# Designing an antibody against ferrous iron transport protein A

Target, ferrous iron transport protein A from Acidobacteriota (residues unprefixed): MNLYQARSLSLLRISLISGGWGVRRNLNQLGLHVGDEISVVRKAPFGGPLVVDTRGHRVAIGRRLAEKIGVEVLP

Starting antibody Fv (heavy chain H:, light chain L:, each numbered sequentially): VH: QVQLKESGPGLVAPSQSLSITCTVSGFSPEDDNVSWIRQPPGKGLEWLGVIAFDDEELYNSAFLSRLSISKDNSKSQVFLKMNSLQTDDTAIYYCVRGDGDNNVVWGAGTTVTVSS VL: DVLMTQTPLSLPVSLGDQASISCRSSQSLDEDLDYYFYEWYLQKPGQSPQLLIYKLSDRASGVPDRFSGSGSGTDFTLKINRVEAEDLGLYYCFQDLDGTPTFGGGTKLEIK

Predicted starting complex, target first:
């Protein structure tokens, strides 16, 4: 499933990144890589991006970018 | 083109329940979030709650005991129910779509008057 | 919940004036994020609200560059460089960072 589909407070691992070099560059600038463990801290209920926690840091990710991030739910 | 249209009862007696239907087009409630917001006469905007695309529900804590939001994806409808209405629940009620990318679209609103 | 306090409640202007609307949050909206969950909405007479500014300072599509948003921490400002008749109405600040999303009490921009 993609990151935008994940439930709030789910613990996840980034399993793949779909898209070209521009998507990968953007995620690298946000500090997100395949294999990273992340959690969805908040989906802005009104219309803004989602917030994830990665290694104790929070990152805001817009829907279009989040849809290109494949994730696996961790036990 | 994304559109939302609220349909409600207009006038409601105190202690009764409010039911409003939001009919949407240009998107499905299974893809985007739909929030409810109200505006009492001469006052500001008040966020009531949301039903998310994945059926997660969040409510303003001030309304949690008497408010419920539901949807029927096959009919492209989102429903607001509020119990135990009082005169200070008189307001314009809006449904609002958020797509997670700052594309926010408001309905035109429906006026609900709570009066004996 | 985060309380959003707007001032002034009413702002009478002449067309062409510069207008400034302040909003103060009850707690800091700064996070260790490259994003602010802070917006401005305009409700023109007889209409539903519309998004004006998002991410603190980004103009929504179709919003003229005479509108600018700024601020940090708890103190935020919307400025209108040269007020036009189409700018009249109710302005609301809004936060969606923590807890229940909340709006400010509103500022009515009106002709003197």

All structures and binding changes here are computed predictions, not laboratory measurements.

## Round 1

What does H:D101Q/L:D96N do to the starting design?

Prediction: The pair is computed to be unfavorable and is dropped. It neutralizes two acids beside target arginines: H:D101 lies against R63, and L:D96 forms a salt bridge with R42. The variant cannot be placed reliably, so its contacts are unknown.

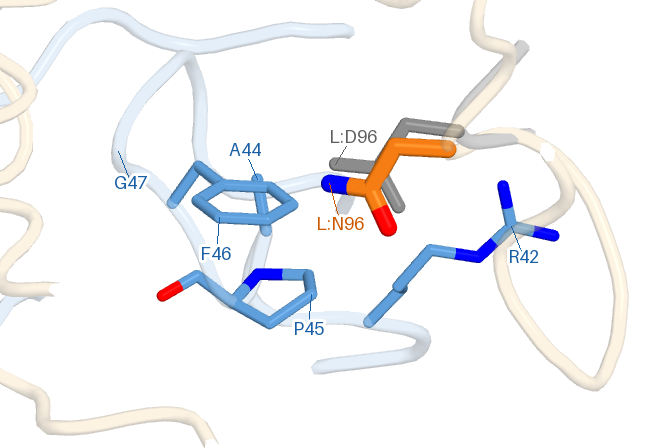
L:D96N near R42 and P45, with the old side chain gray, the new one orange and target residues blue. In every panel, a dashed line is a polar contact in that particular model; the text follows the consensus of the predictions, so the two can differ.

## Round 2

How does L:D98Q fare?

Prediction: Modelled affinity rises, making this the working design. Both side chains only graze R42, so local contacts do not explain the gain. Elsewhere, H:E56 picks up contacts with R7 and the S8 backbone.

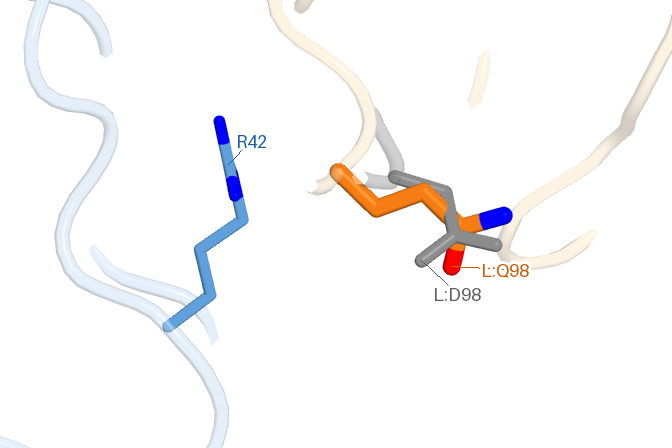
L:D98Q beside R42.

## Round 3

What follows from H:G100E/L:F37V?

Prediction: Computed affinity falls sharply, and neither edit is kept. H:G100 had a backbone hydrogen bond with R63, while L:F37 covered A44, P49 and V51. No dependable pose emerges; crowding at the glycine or lost hydrophobic coverage could be responsible.

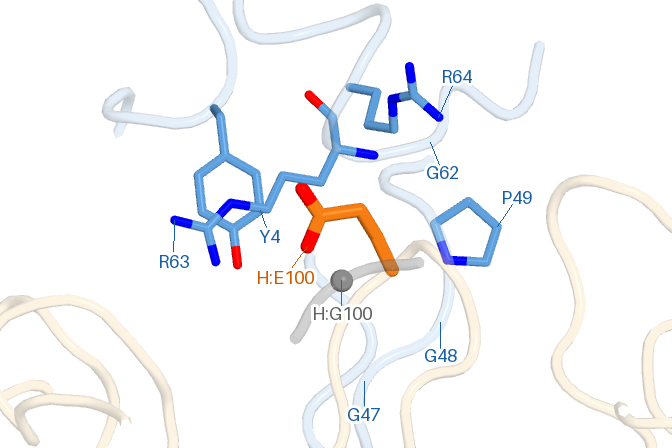
H:G100E overlaid on the earlier pose, near G47, G62 and R63.

## Round 4

What about H:A52W/L:L33V?

Prediction: The pair is expected to strengthen binding and is kept. Where alanine had no stable contact, H:W52 rests against K43 and P45, plausibly filling unused space. L:V33 retains R58 and trades V59 for A60. Either edit could supply the benefit.

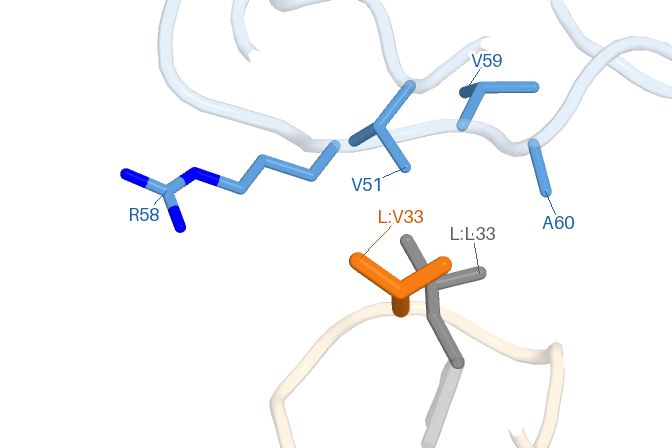
L:L33V beside R58, V59 and A60.

## Round 5

How does H:N33E/L:D96N compare with the working design?

Prediction: It comes out ahead in the model and is carried forward. H:E33 gives up asparagine's hydrogen bond to Y4, instead touching P45 and F46 and bonding to the F46 and G47 backbone. L:N96 replaces the R42 salt bridge with a hydrogen bond. Together they may fit this target loop better.

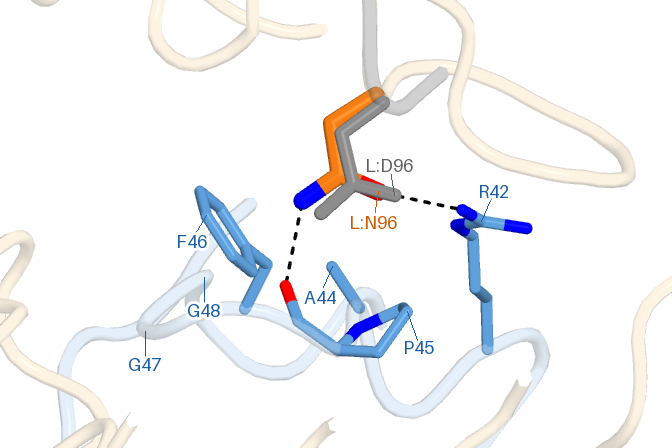
L:D96N with R42, P45 and F46.

## Round 6

What happens with H:G100W?

Prediction: The edit is computed to be strongly unfavorable and is discarded. Tryptophan reaches P49 and G62, but the pose shifts and glycine's backbone bond to R63 disappears, as do H:D101's bonds to G47 and R63. This close backbone approach seems to leave little room for a side chain.

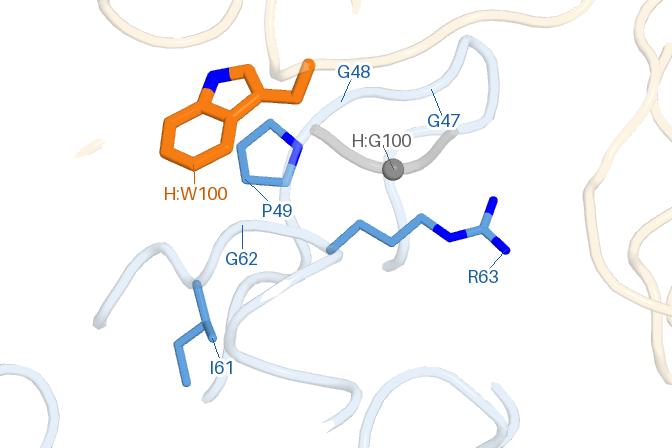
H:G100W near P49, G62 and R63, with the two binders overlaid.

## Round 7

Does H:F53M/H:G100Q change binding?

Prediction: Modelled affinity falls steeply, so the working design stands. H:M53 touches Y4 as phenylalanine did. H:Q100 loses the R63 backbone bond, and H:D101 again lets go of G47 and R63, suggesting that replacing glycine is the larger problem.

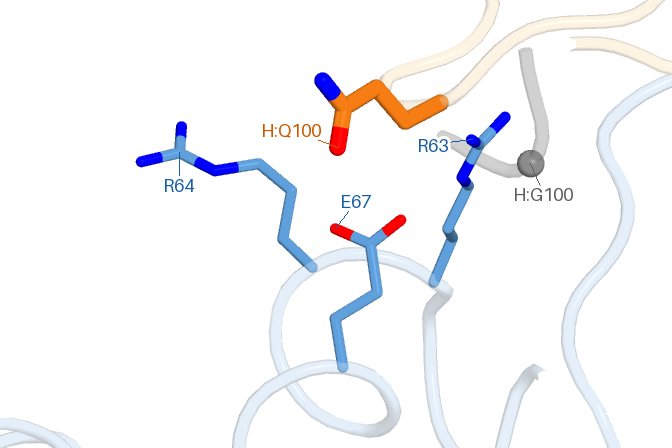
H:G100Q near R63 and R64, with the two binders overlaid.

## Round 8

What is the effect of H:D54E/L:N96R?

Prediction: The pair is expected to weaken binding greatly and is dropped. H:E54 lacks aspartate's salt bridges to R7 and K43. L:R96 contacts A44, P45 and G48 but abandons R42, perhaps through charge repulsion. Heavy-chain hydrogen bonds to G47 and R63 also vanish.

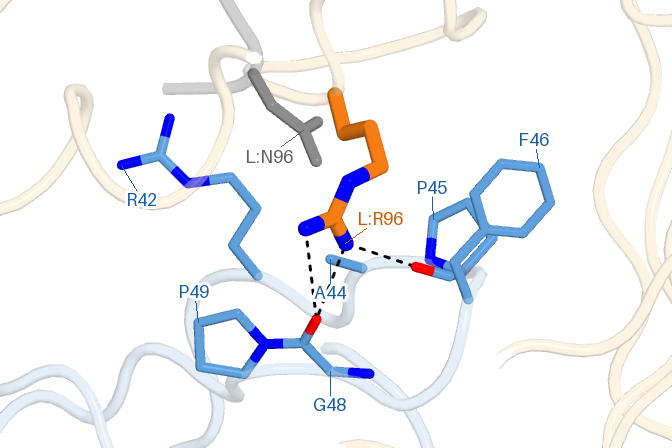
L:N96R among R42, A44, P45 and G48.

## Round 9

Where does H:D54L/H:E56G lead?

Prediction: It comes out far behind in the model and is set aside. The two acids had formed salt bridges with R7 and K43 and hydrogen bonds to S8. The variant has no trustworthy pose, but lost charge pairing is a likely cause.

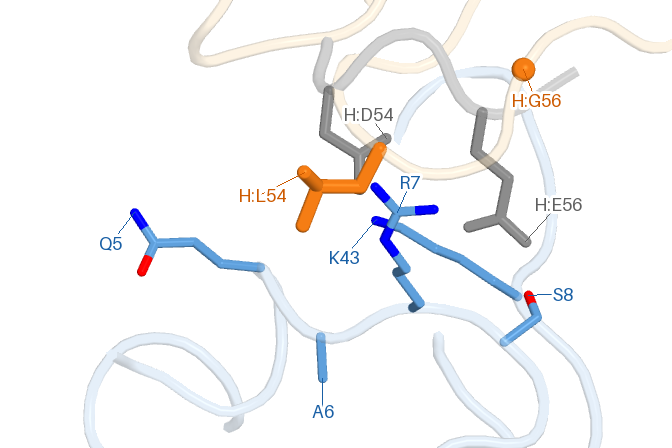
H:D54L/H:E56G near R7, S8 and K43.

## Round 10

How does H:F53H/H:D101E perform?

Prediction: Computed affinity is about unchanged, and the pair is not adopted. H:H53 leaves Y4 and only brushes Q5 and K43. H:E101 loses aspartate's bonds to the target backbone but forms a salt bridge with R64, which may compensate.

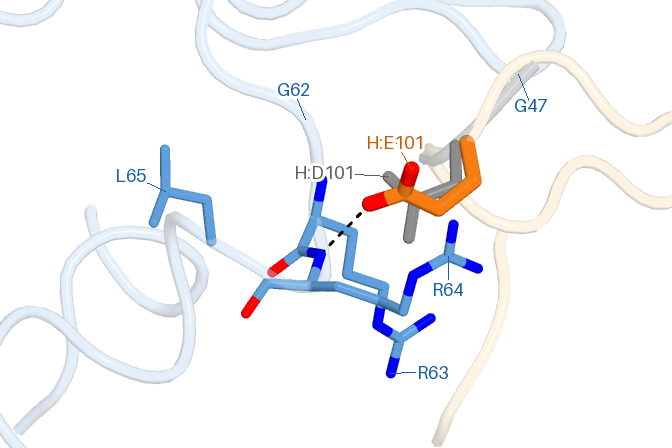
H:D101E beside G47, R63 and R64.

## Round 11

What comes of H:F53M/L:G99W?

Prediction: The pair is computed to be unfavorable and is left out. Methionine preserves the Y4 contact, whereas L:W99 loses glycine's backbone hydrogen bond to R42. That loss may explain the result, though neither edit is tested alone.

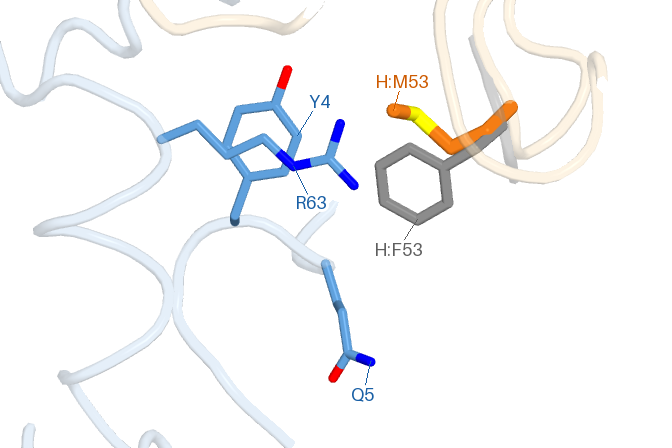
H:F53M beside Y4 and Q5.

## Round 12

What does H:W52Y do?

Prediction: Modelled affinity holds roughly level, and tryptophan stays. Tyrosine also lies against K43 and P45, adding hydrogen bonds to the K43 and A44 backbone. The shared aromatic packing may matter more than those bonds.

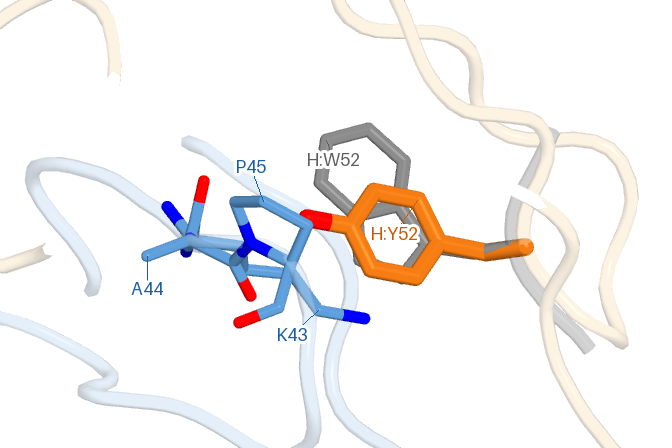
H:W52Y with K43, A44 and P45.

## Round 13

How does H:F53D/H:L58E turn out?

Prediction: The pair is expected to strengthen binding and joins the working design. H:D53 exchanges Y4 packing for a salt bridge with R7, while H:E58 skims K43 rather than P45. Extra negative charge plausibly suits this basic patch, although H:D54 loses its K43 bridge.

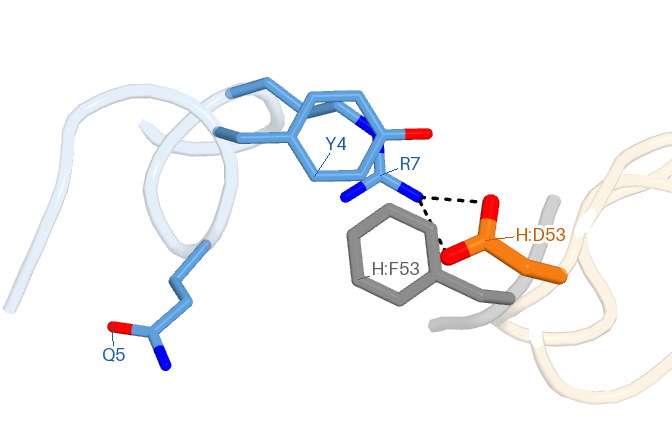
H:F53D near Y4 and R7.

## Round 14

What does H:D101Q do alone?

Prediction: Computed affinity falls, so aspartate remains. Glutamine keeps the contacts with G62, R63 and R64 but loses the G47 backbone bond; the H:D53 and H:E56 salt bridges also go. An acid may be preferable beside two arginines.

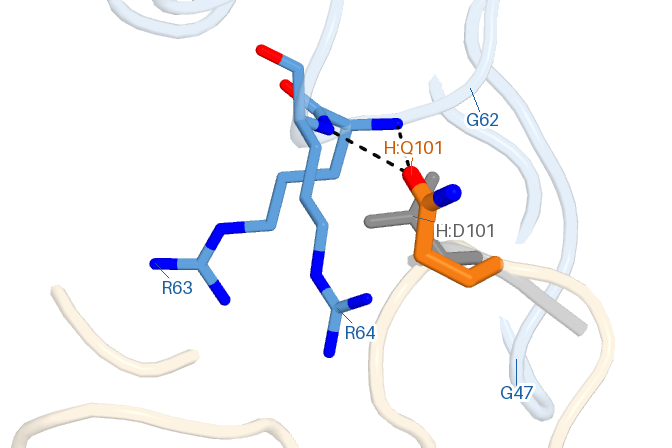
H:D101Q with G47, R63 and R64.

## Round 15

What results from H:D101I/L:N96D?

Prediction: The pair comes out far behind in the model and is discarded. H:D101 had hydrogen-bonded to G47, R63 and R64, and L:N96 to R42 and P45. No reliable pose shows what replaces these. Earlier designs accommodated L:D96, so suspicion falls more on the nonpolar isoleucine.

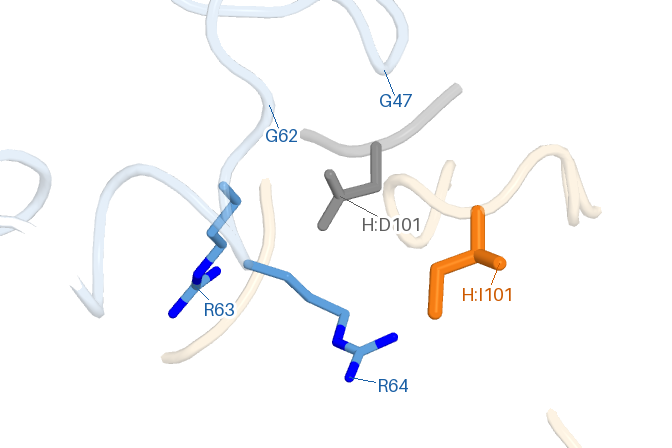
H:D101I overlaid on the earlier pose, near G47, R63 and R64.

## Round 16

How does L:F37M compare?

Prediction: The edit is computed to be about neutral and is not retained. Methionine keeps the P49 contact but loses V51, suggesting that another sizeable hydrophobic side chain can serve here.

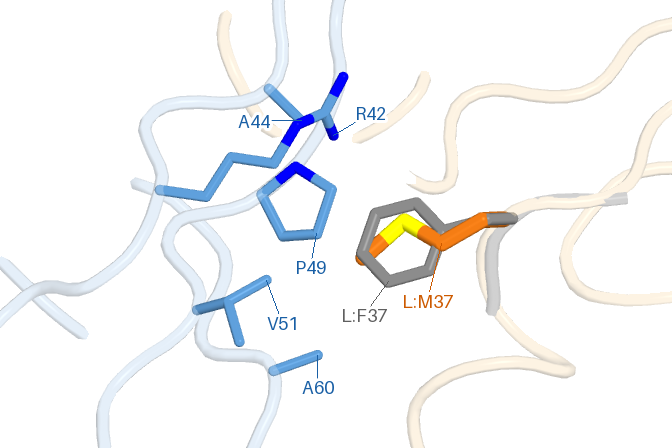
L:F37M beside P49 and V51.

## Round 17

What changes with L:L97T?

Prediction: Modelled affinity stays much the same, and leucine remains. Threonine loses the backbone hydrogen bond to R42, and L:Y36 parts from P49. Neither contact appears essential.

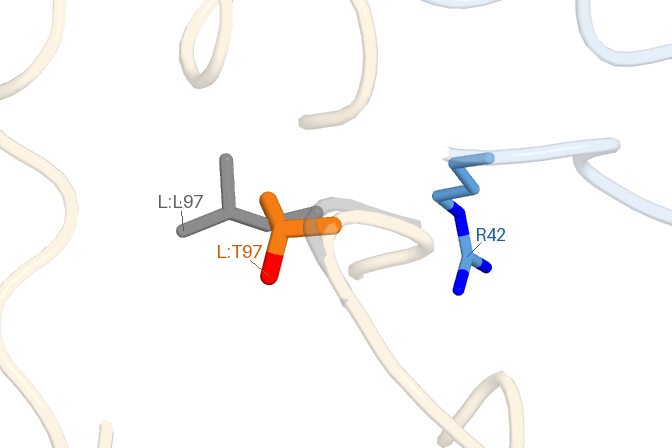
L:L97T next to R42.

## What does this target want from a binder?

The best design, from round 13, carries H:N33E/H:A52W/H:F53D/H:L58E and L:L33V/L:D96N/L:D98Q. Its predicted binding is far stronger than the starting design's, and its interface is modelled with confidence.

Final sequence: VH: QVQLKESGPGLVAPSQSLSITCTVSGFSPEDDEVSWIRQPPGKGLEWLGVIWDDDEEEYNSAFLSRLSISKDNSKSQVFLKMNSLQTDDTAIYYCVRGDGDNNVVWGAGTTVTVSS VL: DVLMTQTPLSLPVSLGDQASISCRSSQSLDEDVDYYFYEWYLQKPGQSPQLLIYKLSDRASGVPDRFSGSGSGTDFTLKINRVEAEDLGLYYCFQNLQGTPTFGGGTKLEIK

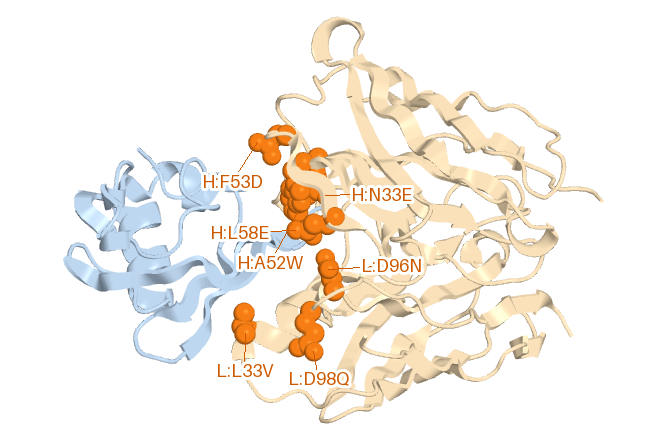
The final complex, with the target pale blue, the binder pale orange and side chains that differ from the start as orange spheres.

The predictions favor a hydrophobic pocket for F46, lined by H:I37, H:V96, H:V104, H:W106, L:F94 and L:F103, although no edit tests that lining. Nearby, they favor an aromatic at H:52 against K43 and P45, and phenylalanine or methionine at L:37 against P49. H:E33 and L:N96, favorable as a pair, hydrogen-bond to the backbone from P45 to G47.

Around this core, the predictions favor acids facing basic residues: H:D53, H:D54 and H:E56 toward R7 and K43, and aspartate or glutamate at H:101 beside R64. Glycine at H:100 appears to permit close backbone pairing with R63.

They disfavor enlarging H:G100 or neutralizing H:D101. On the less certain evidence of paired edits, they also argue against stripping the acids from H:54 and H:56, placing arginine at L:96, or adding bulk at L:99.